The target is the Gar1-like small nucleolar RNP protein from Methanosarcinales, or possibly one domain of it.

Target sequence: MKRLGTVVQVVAQQGLLVRGDNIKPDTSLRDLPRINSVVVDKSVKRIGKVNGVIGPVKSPYITIKVFGDVSGPELKKYLNEKVYVK

Starting nanobody, numbered sequentially along its chain: QVQLVESGGGLVQAGGSLRLSCAASERISNFAFMGWFRQAPGKEREFVAAIIIRYDFTDYADSVKGRFTISRDNNKNTISLQMNSLKPEDTAVYYCAASKSPYTRWQYDDFAHWGQGTQVTVSS

Folding the sequences together gives this model.
């Protein structure tokens, strides 16, 4: 289980935006989080899938498309929490 | 073919304000990212501000944070940059940029589409 970073924005019933804190500025494209990688919380509960890596080279954002069974209230609890890929 | 057209540049005194606009030839919802870069004479093009479109999330370079505000208008297919408290070091050509790629690093070489630029000059 590899750390992606911290959730900085919740888009209700649609997605999460994660500030990547485990991506170095010189990271090659093949070492970036892969699209469709499964994202989990610290308890290994499935949240969604990686949808993209966008932003500054030194601190990119990772966009997450959440699974349809994750409720809005549950999704909001992830704000400021760390998330991971399996 | 995507076209981006900037407008709103000009000459302004230090402490003044300008509002830049960027009109896209297609719906801005088609992009993963839209934003602004700038290039001063003799310097590399640098990141200024961006919107991660689907997440309506905005971010700024440290040098402009608190002074500049990026916004979008879906109906007009535009993004804007409100620039307040302008300083002489803000003098540059400002470029609109957009990418449909899910892997968009805010480096000059990673953008697929660029505008022609609009000059902003801040006199002391």
């Amino acid at each position: 289980m590899k750390r992606l970073g911290t959730v900085v924005q919740v888009v209700a019933q649609q997605g999460l935006l994660v500030r990547g804190d485990n991506i170095k500025p010189d990271t090659s494209l093949r070492d970036l989080p892969r699209i469709n990688s499964v994202v989990v919380d610290k308890s290994v509960k499935r949240i969604g899938k990686v949808n993209g890596v966008i932003g500054p080279v030194k601190s990119p954002y990772i966009t997450i498309k959440v699974f349809g069974d994750v409720s809005g209230p549950e999704l909001k609890k992830y704000l400021n929490e760390k998330v991971y890929v399996k | 073919q995507v076209q981006l057209v900037e407008s709103g540049g000009g000459l302004v005194q230090a402490g003044g304000s300008l509002r830049l606009s960027c009109a896209a030839s297609e719906r801005i919802s088609n992009f993963a990212f839209m934003g602004w870069f700038r290039q001063a004479p003799g310097k590399e093009r640098e990141f200024v501000a961006a919107i991660i479109i689907r997440y309506d999330f905005t971010d700024y370079a440290d040098s402009v944070k608190g002074r500049f505000t990026i916004s979008r208008d879906n109906n007009k297919n535009t993004i804007s940059l409100q620039m307040n408290s302008l300083k002489p070091e803000d003098t540059a050509v400002y470029y609109c940029a957009a990418s449909k790629s899910p892997y968009t690093r805010w480096q000059y070489d990673d953008f697929a589409h660029w505008g022609q630029g609009t000059q902003v000059t801040v006199s002391s």

All structures here were computed, and every effect on binding is a model's judgement of a predicted interface, not a measurement.

The first step combined F33N in CDR1 with I52T+D59E in CDR2, and it gave a better predicted binder. The nanobody's Phe33 had rested against target Ile54, and its Ile52 against target Leu17, Ile54 and Tyr61. The smaller, polar Asn33 and Thr52 only grazed Ile54. Binder Asp59 had hydrogen-bonded to target Tyr61, whereas the longer Glu59 lay against target Pro56.

Nearby, binder Tyr55 gained a backbone hydrogen bond with target Ala12 and lost its contacts with Leu16 and the Ile64 backbone. Binder Arg54 came up against target Lys65 despite their like charges, and binder Thr104 lost a backbone bond to target Gly55. These contacts offer no clear reason for the gain, although trimming bulky side chains may have let the loops settle more comfortably. All three changes went into the baseline, the best design so far.

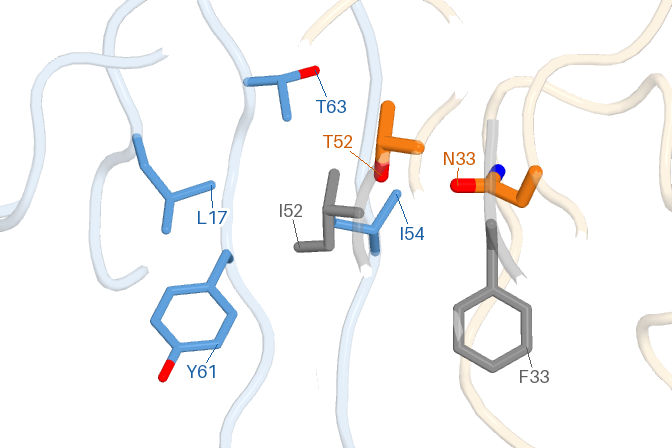
I52T and F33N beside target Leu17, Ile54, Tyr61 and Thr63, with old side chains in gray, new ones in orange and target residues in blue. The close-ups each come from a single predicted structure, whose polar contacts are dashed; the text counts only contacts that most of the models share.

N33E made the nanobody less likely to bind, by the model. Glutamate reached further than asparagine and made fuller contact with target Ile54, as binder Thr52 now did too. However, binder Trp106 lost its contact with that isoleucine, binder Phe57 left target Gln9, and the backbone bond to target Ala12 disappeared. A charged group may be a poor neighbor for a hydrophobic side chain, even when it adds contact. Asn33 stayed.

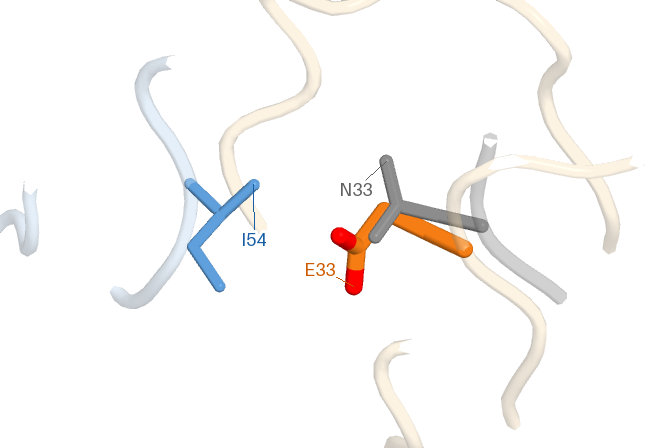
N33E next to target Ile54.

With N33S, the design was a much poorer predicted binder. The short serine had no lasting contact with the target, where asparagine had brushed Ile54. The Ala12 bond was again lost, while binder Thr52 moved against target Ile54 and binder Thr104 regained its bond to target Gly55. Such small shifts do not explain so large a drop. Since both a longer and a shorter side chain fared worse, asparagine may suit the local loop structure, and it was kept.

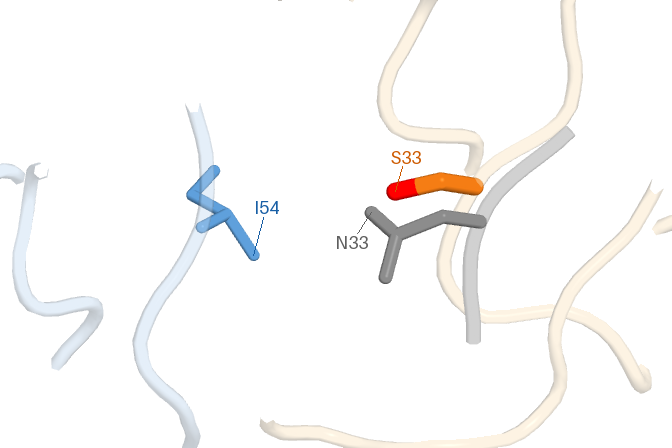
N33S and target Ile54.

The next step, F57V+E59D+T104V+R105N, left the nanobody far less likely to bind, by the model, which could not place it on the target with confidence. In the baseline, binder Phe57 had covered target Gln9, Leu17, Ile54 and Tyr61, and binder Glu59 had touched Pro56. In CDR3, Thr104 had shared a backbone hydrogen bond with target Val53, and Arg105 had leaned on target Val57. Valine offers much less surface than a phenyl ring, which makes F57V a plausible cause, but the four changes could not be separated. None was adopted.

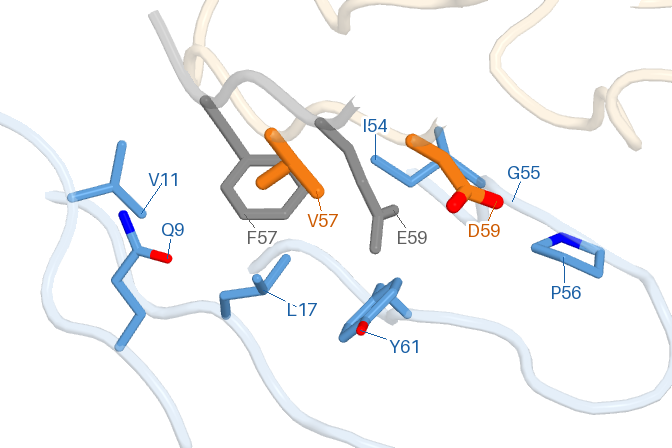
F57V and E59D with target Gln9, Val11, Leu17, Ile54, Gly55, Pro56 and Tyr61.

F57Q, made alone, produced a poorer predicted binder. Glutamine still reached target Leu17 but gave up the ring's contacts with Gln9, Ile54 and Tyr61. Binder Tyr55 also slipped away from target Ala12 and Gly15, and new contacts from binder Thr52 and Arg105 did not make up for the losses. This largely hydrophobic patch appears to prefer a broad nonpolar ring to a flexible amide, and the baseline kept Phe57.

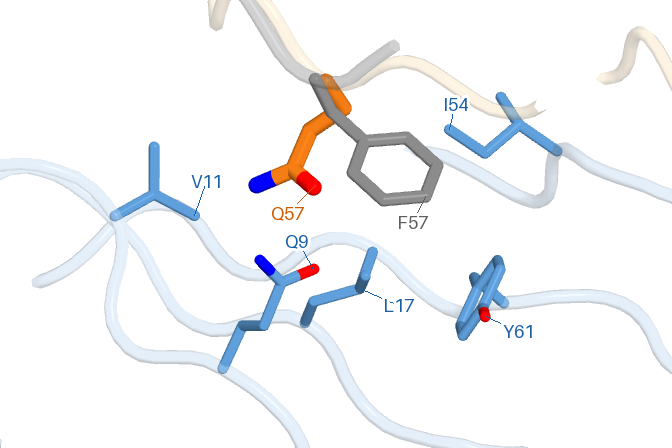
F57Q among target Gln9, Val11, Leu17, Ile54 and Tyr61.

By the model, Y55H+P102T+Y103F was much less likely to bind, and its position on the target became uncertain. Binder Tyr55 had lain over target Val11, Gly15, Asn51 and Thr63, with hydrogen bonds to Asn51 and the Ala12 backbone. In CDR3, Pro102 had touched target Ile35 and bonded to the Val53 backbone. Its neighbor Tyr103 had nestled among target Leu29, Leu32, Ile35 and Val53 while hydrogen-bonding to the backbone of Pro33. The step removed proline's rigidity, the Tyr103 hydroxyl and some hydrophobic surface at position 55, and any of these could have mattered. It was discarded.

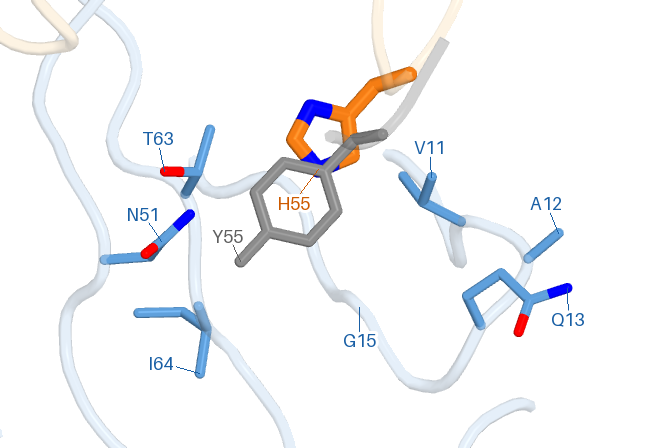
Y55H with target Val11, Ala12, Gln13, Gly15, Asn51, Thr63 and Ile64.

Y55D+D56E+E59V+Y103L was likewise a far poorer predicted binder, with no dependable binding geometry. Binder Asp56 had made no persistent contact, and Glu59 had touched target Pro56, but the two tyrosines had each covered a sizeable patch. Aspartate at position 55 would put a small charged group where a ring had met target Val11, and leucine at 103 could not make tyrosine's side-chain hydrogen bond. The damage could not be assigned to one change, and the baseline stood.

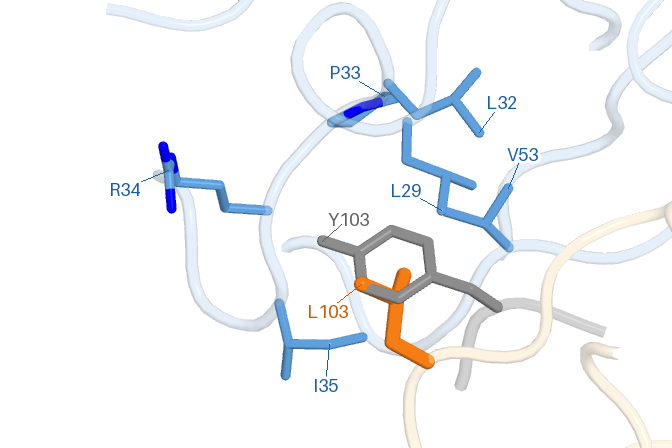
Y103L with target Leu29, Leu32, Pro33, Arg34, Ile35 and Val53.

E59D restored the starting residue and made the nanobody more likely to bind, by the model. Glutamate had pressed against target Pro56, while the shorter aspartate only skimmed Gly55, Pro56 and Tyr61. The charge was unchanged, so a shorter side chain may simply fit this spot better. Binder Tyr55 lost its bond to target Ala12 here too, suggesting that this bond was not decisive. Asp59 joined the baseline, which now differed from the start only by F33N+I52T, so that pair had improved the prediction without help from D59E.

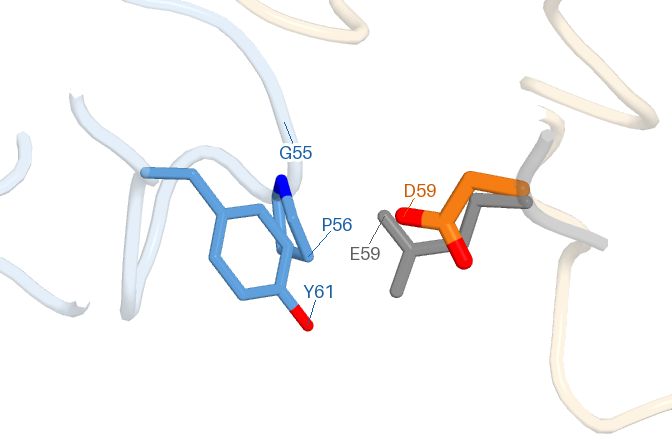
E59D near target Gly55, Pro56 and Tyr61.

After D109S, the nanobody was about as likely to bind as the baseline, by the model. Neither aspartate nor serine at this CDR3 position engaged the target consistently, which probably explains why removing the charge mattered so little. Asp109 was retained.

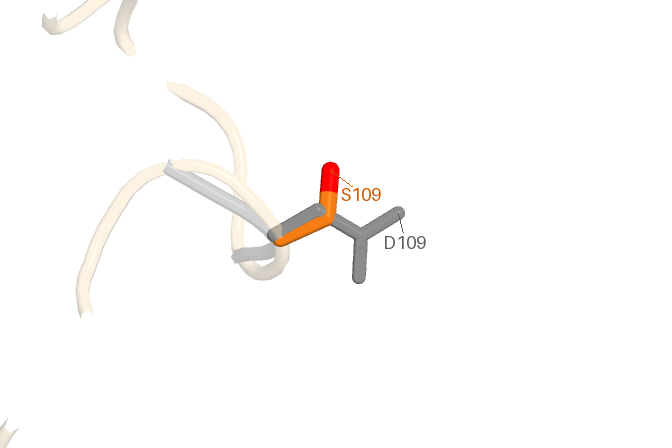
D109S, with no target residue close enough to be drawn.

T58P also gave an essentially equivalent predicted binder. Although position 58 lies between two CDR2 residues that meet the target, neither threonine nor proline made a stable contact there. The backbone apparently tolerated proline's constraint without benefiting from it, and Thr58 remained.

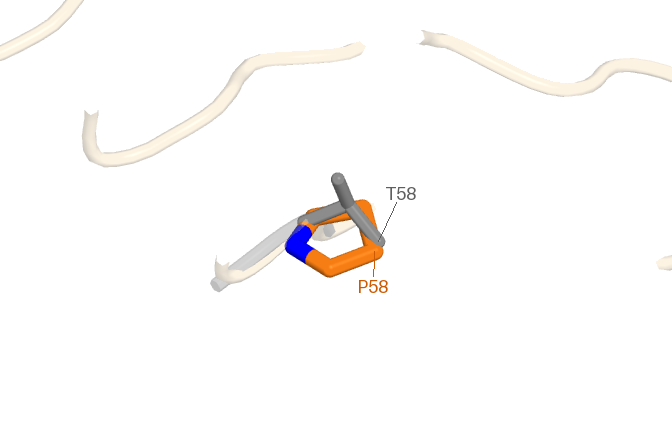
T58P, which has no target residue near enough to show.

The combination N33D+D59T+Y103N yielded a much poorer predicted binder that the model could not dock reliably. Binder Asn33 and Asp59 had touched the target only lightly. Tyr103 had filled the hydrophobic site formed by target Leu29, Leu32, Ile35 and Val53, bonding to the backbones of Pro33 and Ile35. A small polar asparagine would be ill suited to that site, but position 33 had already proved sensitive and may have shared the blame. The changes were dropped.

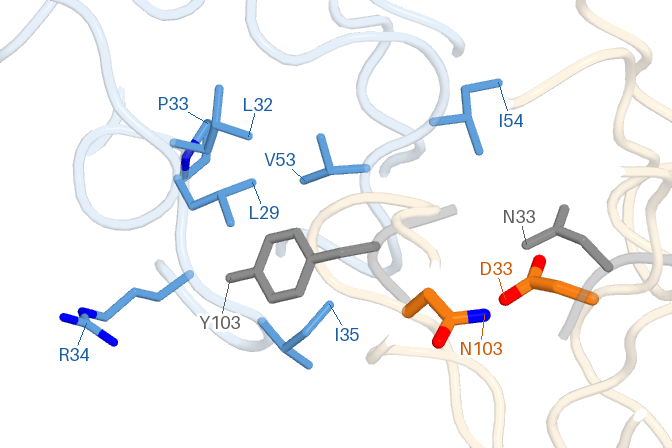
Y103N and N33D with target Leu29, Leu32, Pro33, Arg34, Ile35, Val53 and Ile54.

N33W+Y55S+T104W was far less likely to bind, by the model, and had no well-defined placement. Serine removed the ring that had spanned target Val11, Gln13, Gly15, Asn51 and Thr63. Meanwhile, tryptophans replaced binder Asn33, at the edge of target Ile54, and binder Thr104, whose backbone had bonded to target Val53. Lost contact at one site and crowding at the others are both possible explanations. The baseline did not move.

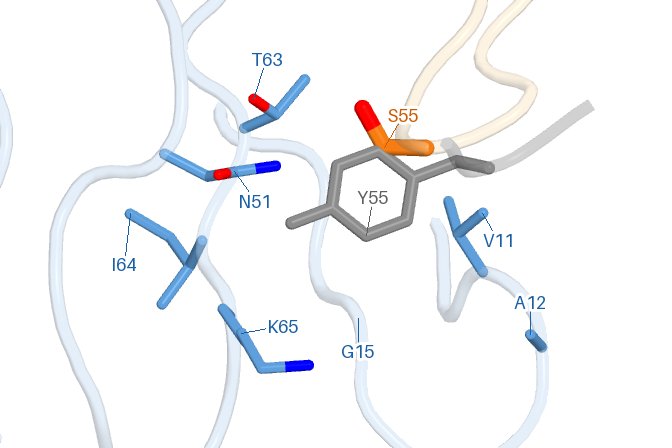
Y55S with target Val11, Ala12, Gly15, Asn51, Thr63, Ile64 and Lys65.

On its own, Y103L was neither a better nor a poorer predicted binder to any clear degree. Leucine kept the contacts with target Ile35 and Val53 and added Gly52, but it lost Leu29, Leu32 and tyrosine's hydrogen bonds. Elsewhere, binder Thr52 closed on target Ile54, and binder Tyr55 and Arg105 bonded to the backbones of target Ala12 and Thr27, respectively, perhaps compensating. Hydrophobic contact with Ile35 and Val53 therefore seemed to be enough, and Y103L was probably not the sole cause of the earlier four-change drop that included it. With nothing gained, Tyr103 stayed.

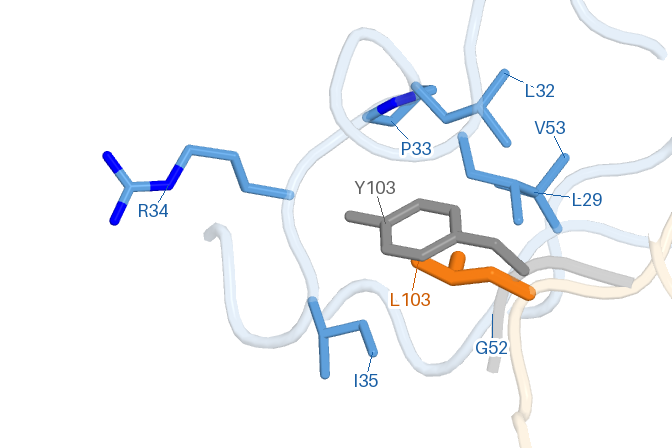
Y103L among target Leu29, Leu32, Pro33, Arg34, Ile35, Gly52 and Val53.

A far poorer predicted binder came from Y55V+F57I+R105E+W106F, for which the model found no convincing complex. Both CDR2 rings gave way to smaller branched side chains, and the binder's charge beside target Val57 was reversed. Binder Trp106 had stretched across target Ile54, Gly55 and Pro56, with a backbone bond to Gly55, and phenylalanine would cover less of that surface. The replacements for all three rings were hydrophobic, hinting that size and shape matter as well, though R105E clouds that reading. The step was set aside.

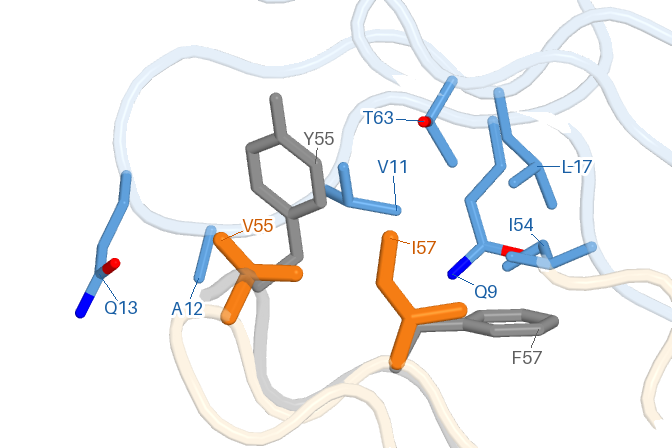
Y55V and F57I laid onto the earlier design's pose, with target Gln9, Val11, Ala12, Gln13, Leu17, Ile54 and Thr63.

Y55L+P102L+Y103V+W106L sharply reduced the likelihood of binding, by the model, and again left the docking unresolved. Aliphatic side chains replaced the rings that had met the target around Val11, Ile35 and Gly55. Binder Pro102 went too, and it may have held CDR3 in shape for backbone pairing with target Val53. Several contact sites were thus altered at once, and none of the changes was carried forward.

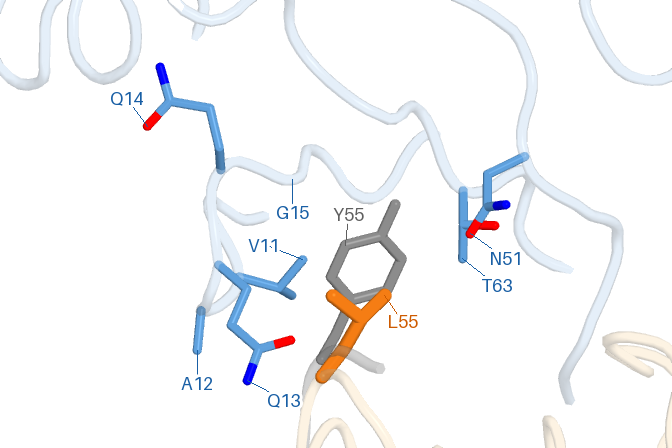
Y55L laid onto the earlier design's pose, with target Val11, Ala12, Gln13, Gln14, Gly15, Asn51 and Thr63.

With T52S+Y55M+T104R, the nanobody was once more a much poorer predicted binder, lacking a trustworthy orientation on the target. Binder Thr52 had only grazed target Ile54, so its lost methyl group looked like the mildest difference. Flexible methionine might not reproduce the flat face of Tyr55, and arginine brought bulk and charge to where binder Thr104 had paired with target Val53. These remained untested suspicions, and the baseline was kept.

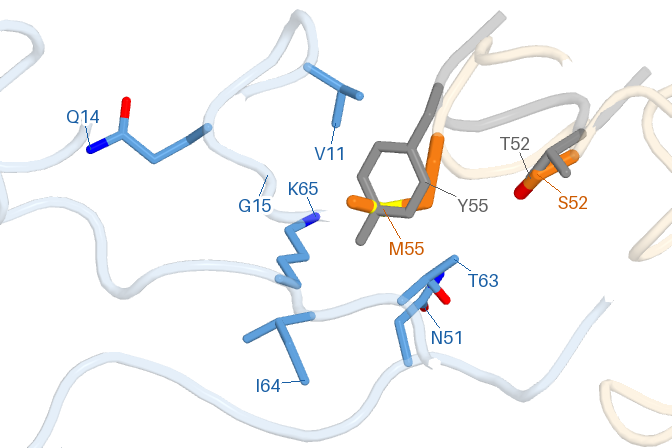
Y55M and T52S with target Val11, Gln14, Gly15, Asn51, Thr63, Ile64 and Lys65.

T52D+Y55W+Y103R+Q107H was much less likely to bind, by the model, although it still docked. Binder Asp52 lightly touched target Ile54 and Thr63. Trp55 kept target Val11 and Asn51 but traded Gln13, Gly15 and Thr63 for Gln14 and Lys65. Arg103 bonded to the backbones of target Leu29 and Pro33, yet of tyrosine's hydrophobic contacts it preserved only Val53. His107 met target Val57 as glutamine had, and binder Phe57 lost target Gln9. Placing charges beside hydrophobic surfaces may have been costly, as may the larger ring. The changes were not kept.

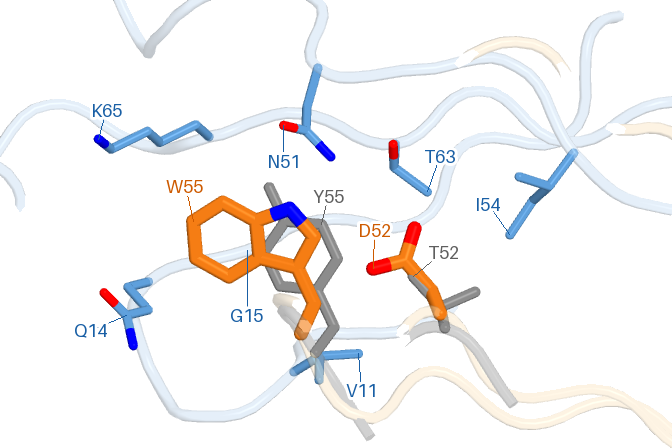
Y55W and T52D with target Val11, Gln14, Gly15, Asn51, Ile54, Thr63 and Lys65.

A32S+T52P+Y55F+R105S made a better predicted binder. Binder Phe55 kept target Val11, Gly15 and Thr63 and exchanged the polar Gln13 and Asn51 for Leu16, so losing the hydroxyl may have let the ring sit in more hydrophobic surroundings. Binder Pro52 brushed target Ile54 as threonine had, and may have stiffened CDR2. Binder Ser105 only skimmed target Gly55 and Val57, where arginine had leaned on Val57. Position 32 in CDR1 stayed clear of the target, and binder Phe57 lost target Gln9. No single change could be credited, and all four entered the baseline.

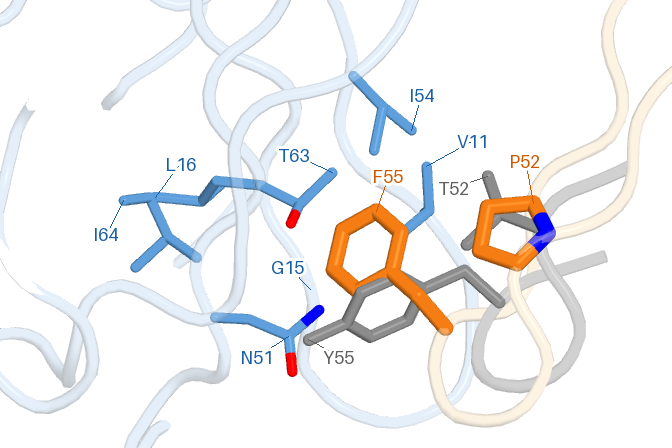
Y55F and T52P with target Val11, Gly15, Leu16, Asn51, Ile54, Thr63 and Ile64.

That design was the best overall. It carried A32S+F33N+I52P+Y55F+R105S relative to the start and was a far better predicted binder, with a confidently modelled interface.

Final nanobody: QVQLVESGGGLVQAGGSLRLSCAASERISNFSNMGWFRQAPGKEREFVAAIPIRFDFTDYADSVKGRFTISRDNNKNTISLQMNSLKPEDTAVYYCAASKSPYTSWQYDDFAHWGQGTQVTVSS

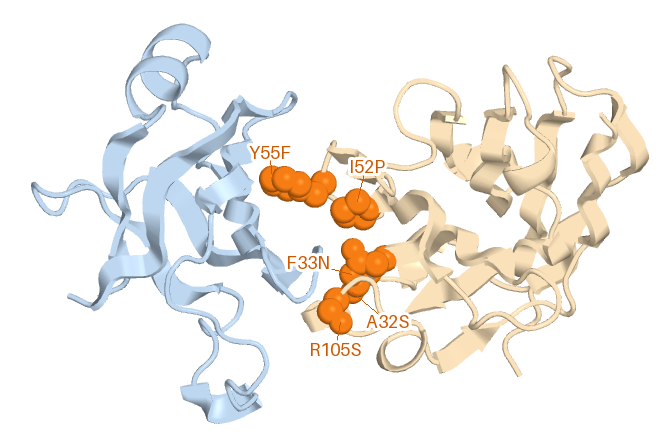
The whole final complex, with the target in pale blue, the binder in pale orange and the side chains that differ from the start as orange spheres.

For this target, the predictions favor hydrophobic contact from CDR2 and CDR3, supported by backbone hydrogen bonds. In CDR2, they favor Phe55, or a similar ring such as tyrosine, over target Val11, Gly15 and Thr63, and Phe57 against target Leu17, Ile54 and Tyr61. In CDR3, the best design paired the backbones of Pro102, Thr104 and Trp106 with target Val53 and Gly55, and laid the tryptophan across target Ile54 to Pro56. Those three binder residues were only replaced in groups, so their individual importance is inferred. Binder position 103 appears to need a sizeable hydrophobic side chain against target Ile35 and Val53, with tyrosine and leucine both serving.

At the binder's margins, the predictions favor asparagine at 33, aspartate over glutamate at 59, and a compact residue such as proline or threonine at 52, while the changes tried at 58 and 109 made little difference. They argue against glutamate or serine at 33, glutamine at 57, and combinations that strip away the aromatic rings or put charges against the target's hydrophobic patches.